Interviewer: The target is the S1 motif domain of small ribosomal subunit protein bS1A from Synechocystis sp.

Target sequence: DATVRSNVFATNRGGALVRIEGLRGFIPGSHISAREAKEDLVGEDLPLKFLEVDEERNRLVLSHR

Starting nanobody, numbered sequentially: QVQLQESGGGLVQPGGSLRLSCAASGFTLDDNLMYWVRQAPEKGLEWVSTILHKDGNTYYADSVKGRFTVSRDNAKNTLYLQMNSLKPEDAAQYYCAKLARTSKGDIEKYRGQGTQVTVSS

In silico complex, binder last:
């Protein structure tokens, strides 16, 4: 339900990289709308759904679906 | 020095309640992302709940939504996890944690030593 404002700054093969209030986040490619190329998200400040904290990578995981 | 000290764990019957506490020192809760993770025997760490920075927005894993509530008391610099309707599946070592940005811009995690929650009849 709740979203968090996130700034997309880059992509990699697995998805999109975001900044969230100074922290690092990731949108997996499977959580990006099929209507959008992930590269078109770079530079955007998006409301994203919070999925979890990835302890191994010290990052937040988010959804753009 | 950043320190996190969990407490409030114990033995409870299914359907019961516990409130976990996490006393923080070396930083202020409302300037940091705080979260709870748990680890059951022979399992990996499972994210439970997060409370964000100054807005205080809260987020929960699907397995605990509606039963657990994360909160904080900024005057006491203490994070809480109210756990209601406990199930045997909730038995685990519970850790409070924070993510922090280092001076080099990297993200580091800090985690306490944990407190044990046991759910059995």

All structures and outcomes here are computed, and none has been confirmed by experiment.

What does L52P+Y59R+E108G do to the binder?

Designer: L52 touches target V4, Y59 meets target A2, T3 and F50, and E108 grazes target N58. Predicted binding is far weaker, and the mutant cannot be placed reliably. Proline may distort CDR2, but the three effects cannot be separated.

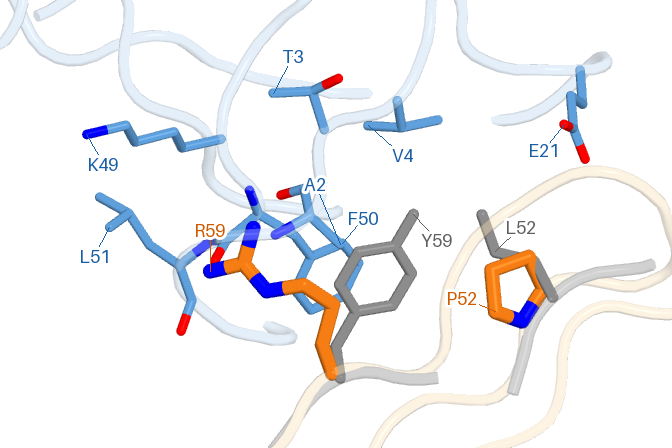
Y59R and L52P overlaid on the earlier pose near target A2, V4 and F50, with old side chains gray, new ones orange and target residues blue. Throughout, dashed lines are the polar contacts of just the one model drawn; the text counts only contacts that most of the models share.

Interviewer: What about E108K?

Designer: E108, in CDR3, only brushes target N58. This mutant is a better predicted binder and becomes the best design so far. The lysine makes no lasting contact, so contacts don't explain the gain.

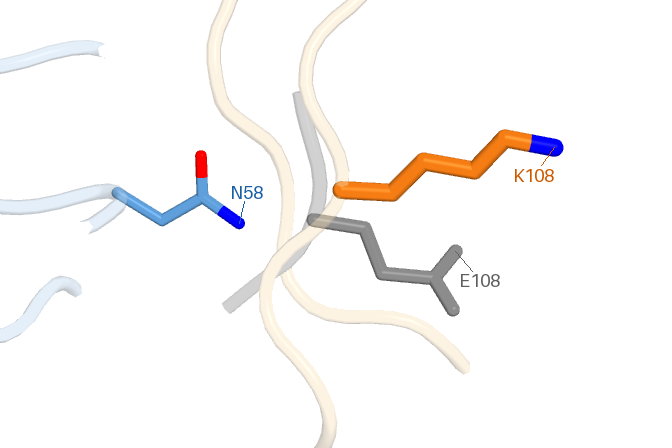
E108K near target N58.

Interviewer: And adding H53G?

Designer: H53, in CDR2, rests against target E21 and hydrogen-bonds to it through both side chain and backbone. The modelled interface improves, and the mutation is carried forward. Glycine keeps only the backbone bond, perhaps letting the loop settle more easily.

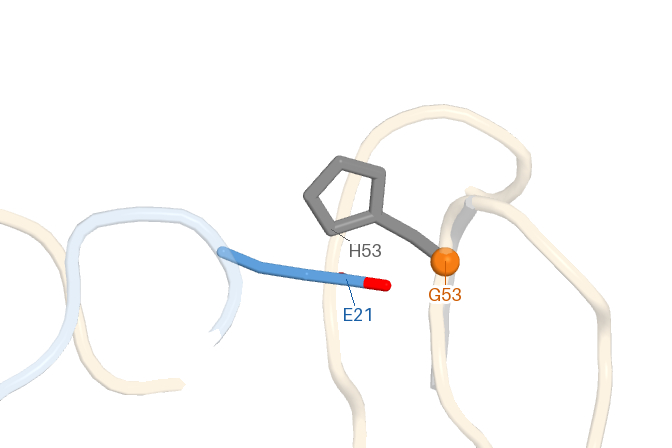
H53G beside target E21.

Interviewer: How does G53H+D55S+I107N compare?

Designer: G53 bonds to target E21, D55 puts a like charge near that glutamate, and I107 contacts target N58. The combination is superior by the score and is now the best design so far. H53 and S55 both hydrogen-bond to E21, while N107 bonds to the backbone of target R24 and N58. Reduced repulsion and added polar bonds may both contribute.

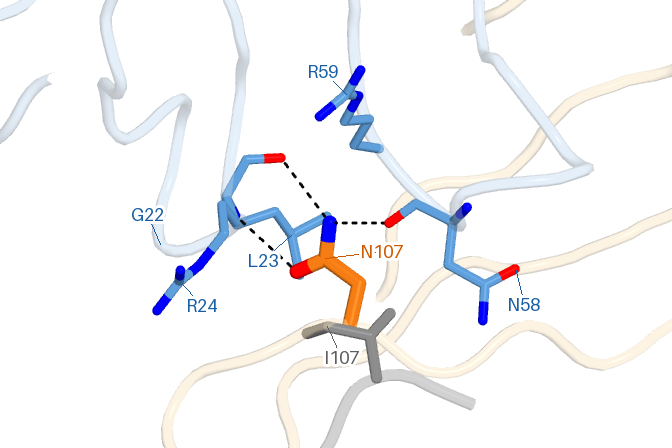
I107N with target L23, R24 and N58.

Interviewer: What happens with L33I+T50I+L99I?

Designer: L33 lies against target L23 and L60, T50 against target F50, and L99 against target L23, N58 and L60. Predicted binding is weaker, so these are not kept. I50 still meets F50, but I33 and I99 retain only L23. Isoleucine branches nearer the backbone than leucine and may reach this patch less well.

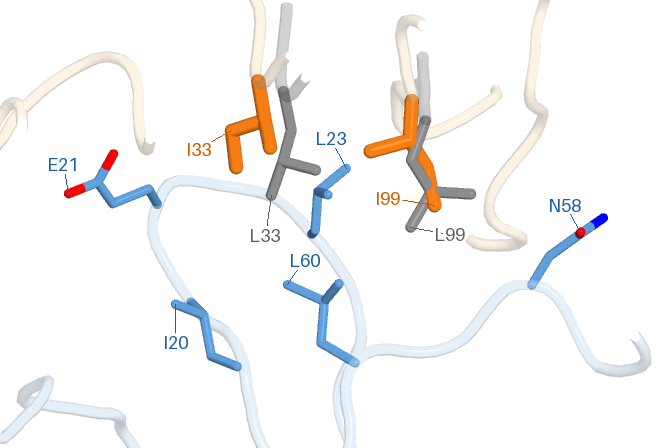
L99I and L33I near target L23, N58 and L60.

Interviewer: And S55T+Y59V+D106A?

Designer: S55 bonds to target E21, Y59 covers target D1, A2 and F50, and D106 skims target R24. The modelled interface deteriorates sharply. T55 and A106 have no stable partners, and V59 keeps only F50. Either CDR2 loss could matter.

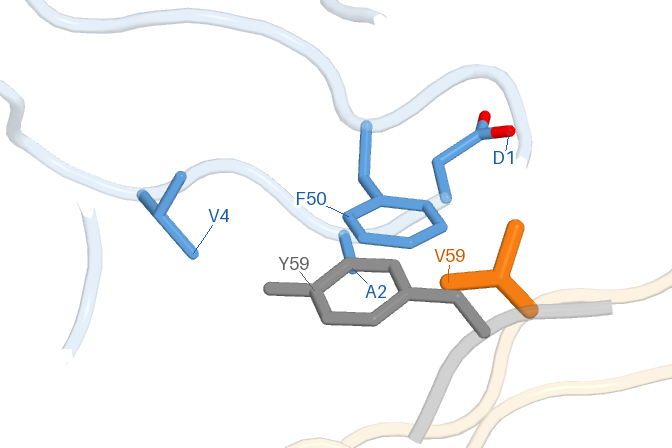
Y59V with target D1, A2 and F50.

Interviewer: What does Y59V do alone?

Designer: Besides covering that patch, Y59 hydrogen-bonds to the backbone of target A2. This mutation by itself makes a far poorer predicted binder. Valine touches target A2 and F50 but loses D1 and the bond, suggesting that tyrosine's reach and hydroxyl matter.

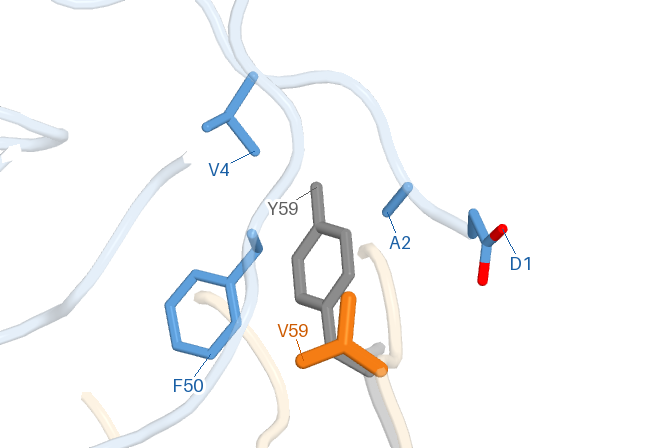
Y59V alone, near target D1, A2 and F50.

Interviewer: How about L52Y?

Designer: In the best design so far, L52 sits against target I20 and E21. The change is computed to be strongly unfavorable. Tyrosine adds target V4 and F50, but binder H53 and K54 lose backbone bonds to E21. The larger ring probably displaces the loop.

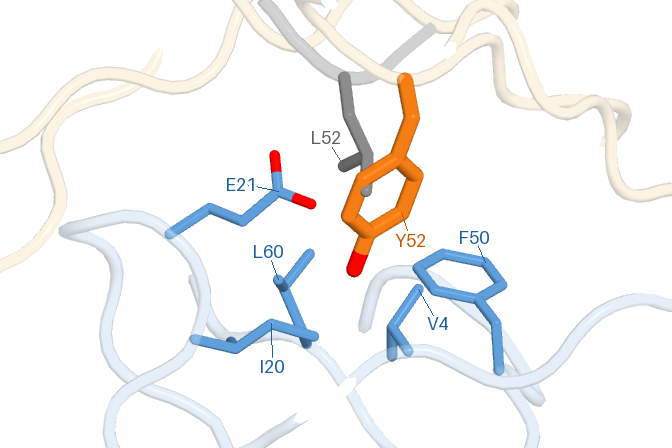
L52Y among target V4, I20, E21 and F50.

Interviewer: What comes of Y35R+Y59T+D106S?

Designer: Y35 touches target V53 and bonds to target E55, Y59 spans target D1, A2 and F50, and D106 grazes target R24. This mutant is far inferior by the score. No dependable pose emerges, possibly because two aromatic contacts disappear together.

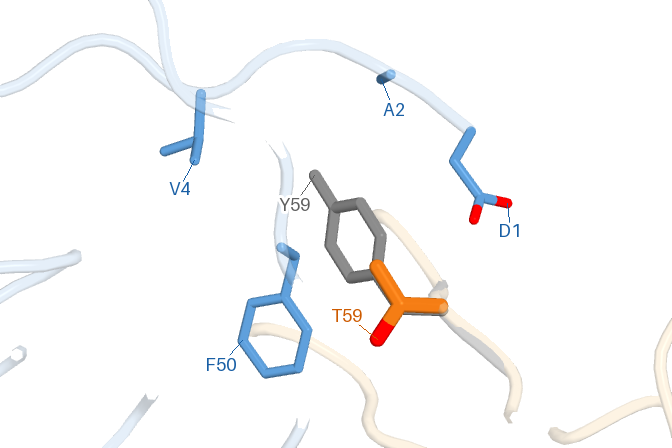
Y59T overlaid on the earlier pose near target D1, A2 and F50.

Interviewer: And L33W+R101D+G105D?

Designer: L33 meets target L23 and L60, R101 lies near the like-charged target R19, and G105 brushes target R24. Predicted binding is much weaker. W33 keeps both leucine contacts, neither aspartate finds a steady partner, and binder H53 loses a backbone bond to target E21. Added bulk or a stiffer CDR3 might shift the fit.

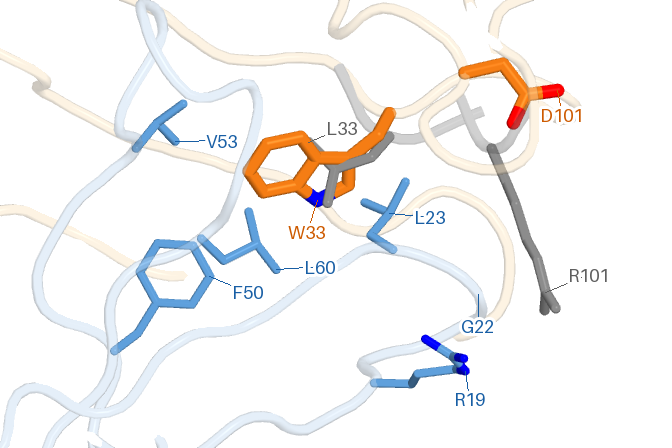
L33W and R101D with target R19, L23 and L60.

Interviewer: What about L99Y?

Designer: L99, in CDR3, nestles against target L23, N58 and L60. The mutant is a much poorer predicted binder. Tyrosine keeps those partners and adds target V53, so the contacts don't explain the drop, though crowding is possible.

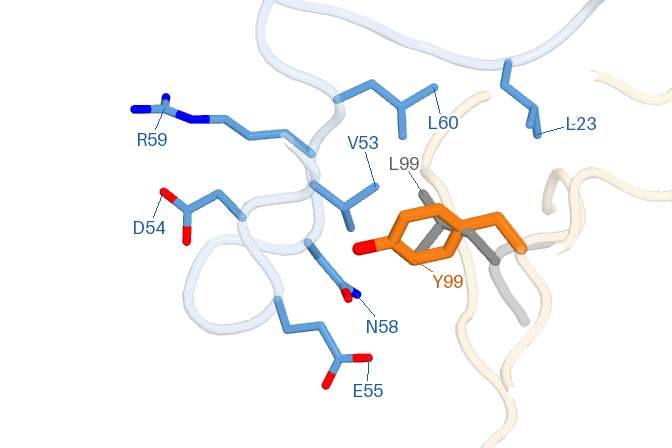
L99Y among target L23, V53, N58 and L60.

Interviewer: How does Y59W+R101L+D106G fare?

Designer: Y59 covers target D1, A2 and F50, while R101 and D106 lie near target R19 and R24, respectively. The modelled interface deteriorates greatly. W59 bonds to A2 and touches target V4 and F50, but loses D1. L101 makes only glancing contact, G106 nothing steady, and binder N107 leaves target L23. Either loop could be responsible.

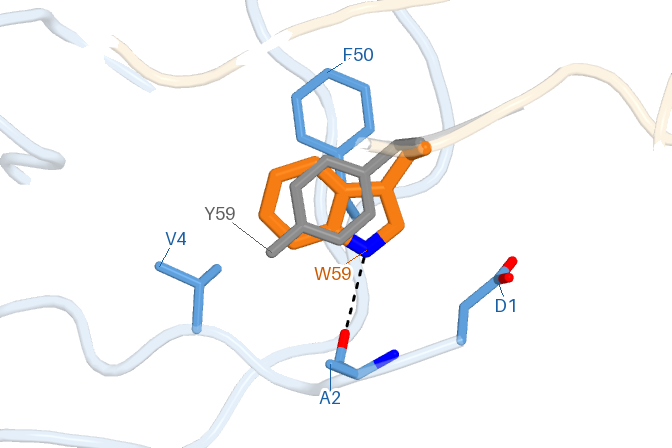
Y59W with target D1, A2, V4 and F50.

Interviewer: And A100G?

Designer: A100 scarcely reaches target L23. Glycine is computed to be highly unfavorable. It gains a backbone bond to target N58, but binder V37 loses target E55, and binder Y59 loses target D1 and its bond to A2. A more flexible CDR3 may alter how the whole nanobody sits.

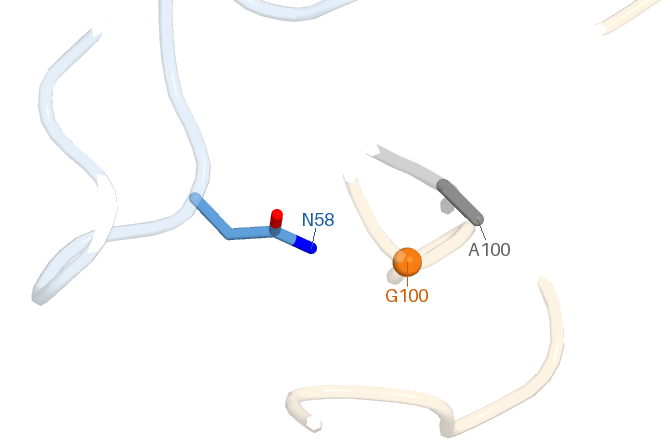
A100G near target N58, with the old binder overlaid on the new pose.

Interviewer: What does L52R do?

Designer: L52 leans on target I20 and E21. With arginine, predicted binding is far weaker. It forms a salt bridge with E21 and touches target V4, yet binder H53 and K54 lose their backbone bonds to E21, as with tyrosine. The charge pair apparently cannot compensate.

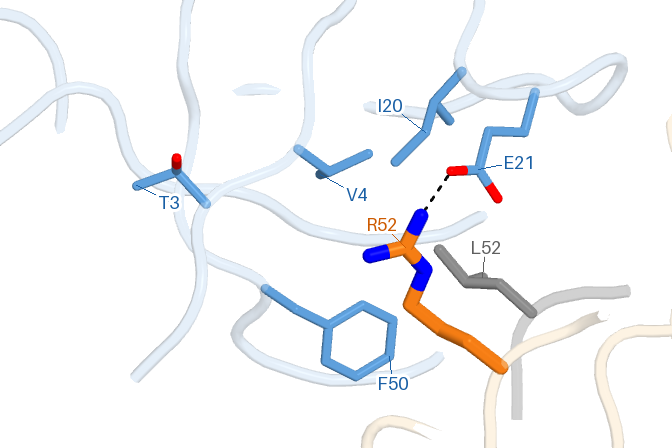
L52R near target V4, I20 and E21.

Interviewer: And L52N?

Designer: This replaces the same leucine beside target I20 and E21. The mutant is far inferior by the score, and its placement is uncertain. Asparagine is close to leucine in size, so the position seems to need hydrophobicity as well as fit.

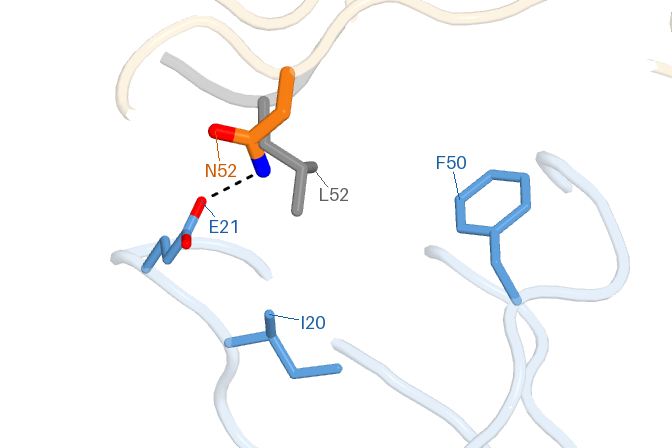
L52N with target I20, E21 and F50.

Interviewer: What happens with N107I?

Designer: N107 touches target L23, R24 and N58, bonding to the backbone of the latter two. Restoring isoleucine gives a much poorer predicted binder. It keeps L23 and N58, including a bond from its own backbone, but loses R24. Asparagine's amide probably supplies bonds that a hydrocarbon cannot.

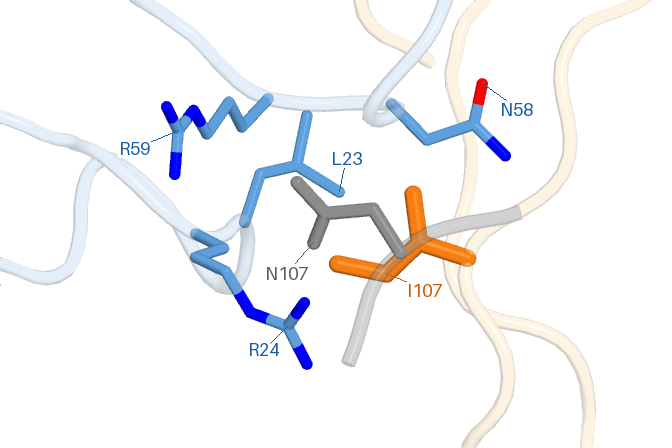
N107I beside target L23, R24 and N58.

Interviewer: How about Y35F+G105I+K109Q?

Designer: Y35 bonds to target E55, G105 skims target R24, and K109 lies along target E55 and N58, bonding to both. Together the mutations are computed to be very unfavorable. F35 stays in contact without its bond, I105 has no steady partner, and Q109 keeps only its bonds. Losing both a hydroxyl and a positive charge near E55 is a plausible cause.

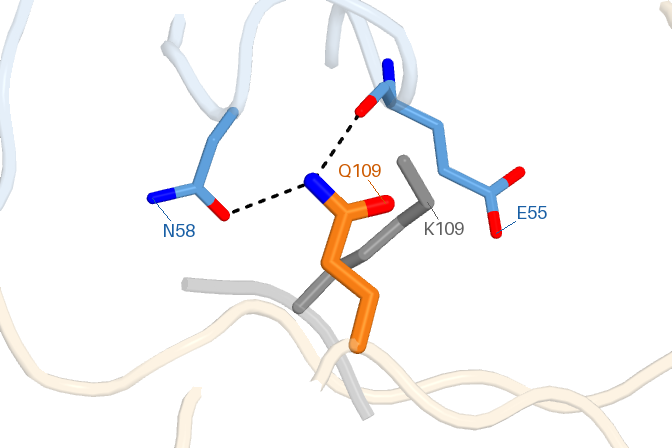
K109Q with target E55 and N58.

Interviewer: And A97S?

Designer: A97 is at the edge of contact with target E55. Predicted binding is essentially unchanged, and alanine stays. Serine is just as peripheral, which probably explains the tolerance.

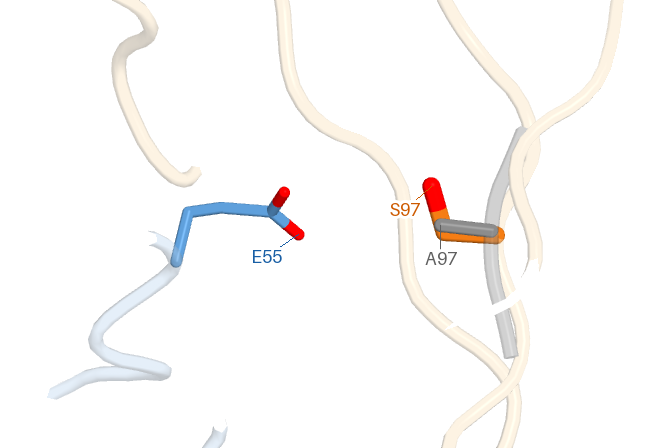
A97S near target E55.

Interviewer: What about N57L?

Designer: N57, in CDR2, lightly brushes target A2. The mutant is about level by the score and is not kept. Leucine makes fuller contact with A2, apparently too little to matter.

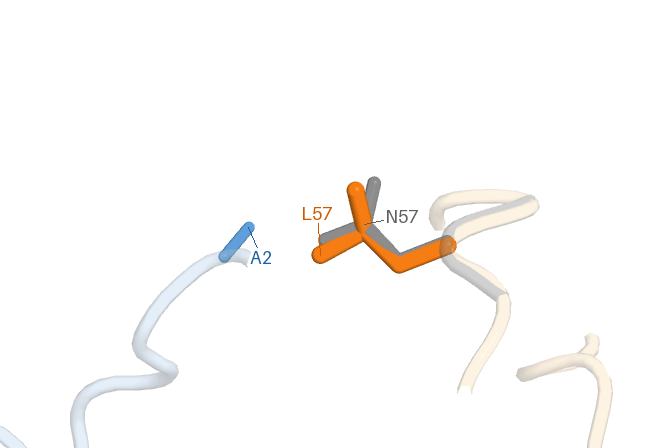
N57L beside target A2.

Interviewer: Which design ranks highest overall?

Designer: The one carrying D55S+I107N+E108K, a far better predicted binder than the start, with a confidently modelled interface.

Its sequence: QVQLQESGGGLVQPGGSLRLSCAASGFTLDDNLMYWVRQAPEKGLEWVSTILHKSGNTYYADSVKGRFTVSRDNAKNTLYLQMNSLKPEDAAQYYCAKLARTSKGDNKKYRGQGTQVTVSS

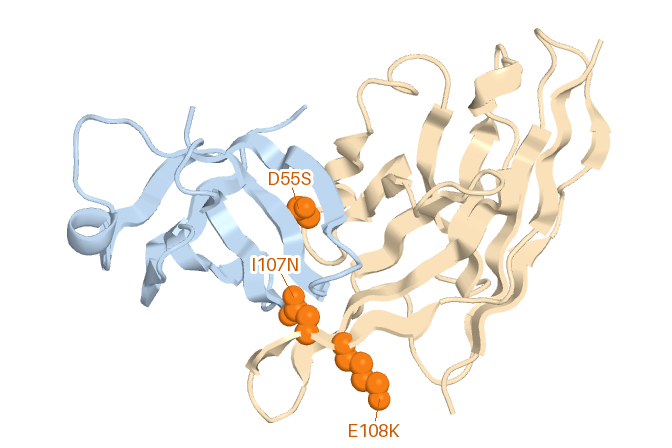
The whole complex, with the target pale blue, the binder pale orange and the side chains of D55S, I107N and E108K as orange spheres.

Interviewer: What does this target want from a binder?

Designer: The predictions favor closely fitted hydrophobic contacts: binder L33 and L99 on target L23 and L60, framework W47 across target F50 to V53, and binder L52 against target I20. Binder position 59 does best as tyrosine, reaching target D1, A2 and F50.

Around these, they favor polar partners. Binder H53, K54 and a small, neutral S55 hydrogen-bond to target E21, N107 bonds to the target backbone at R24 and N58, and binder Y35, K109 and R111 surround target E55. Lysine is preferred over glutamate at binder 108, without a clear contact to explain it.

In the binder, they argue against bulky or polar replacements at 52, valine at 59, tyrosine at 99, glycine at 100 and isoleucine at 107. Extra contacts alone do not ensure stronger predicted binding, especially when they cost the backbone hydrogen bonds to target E21.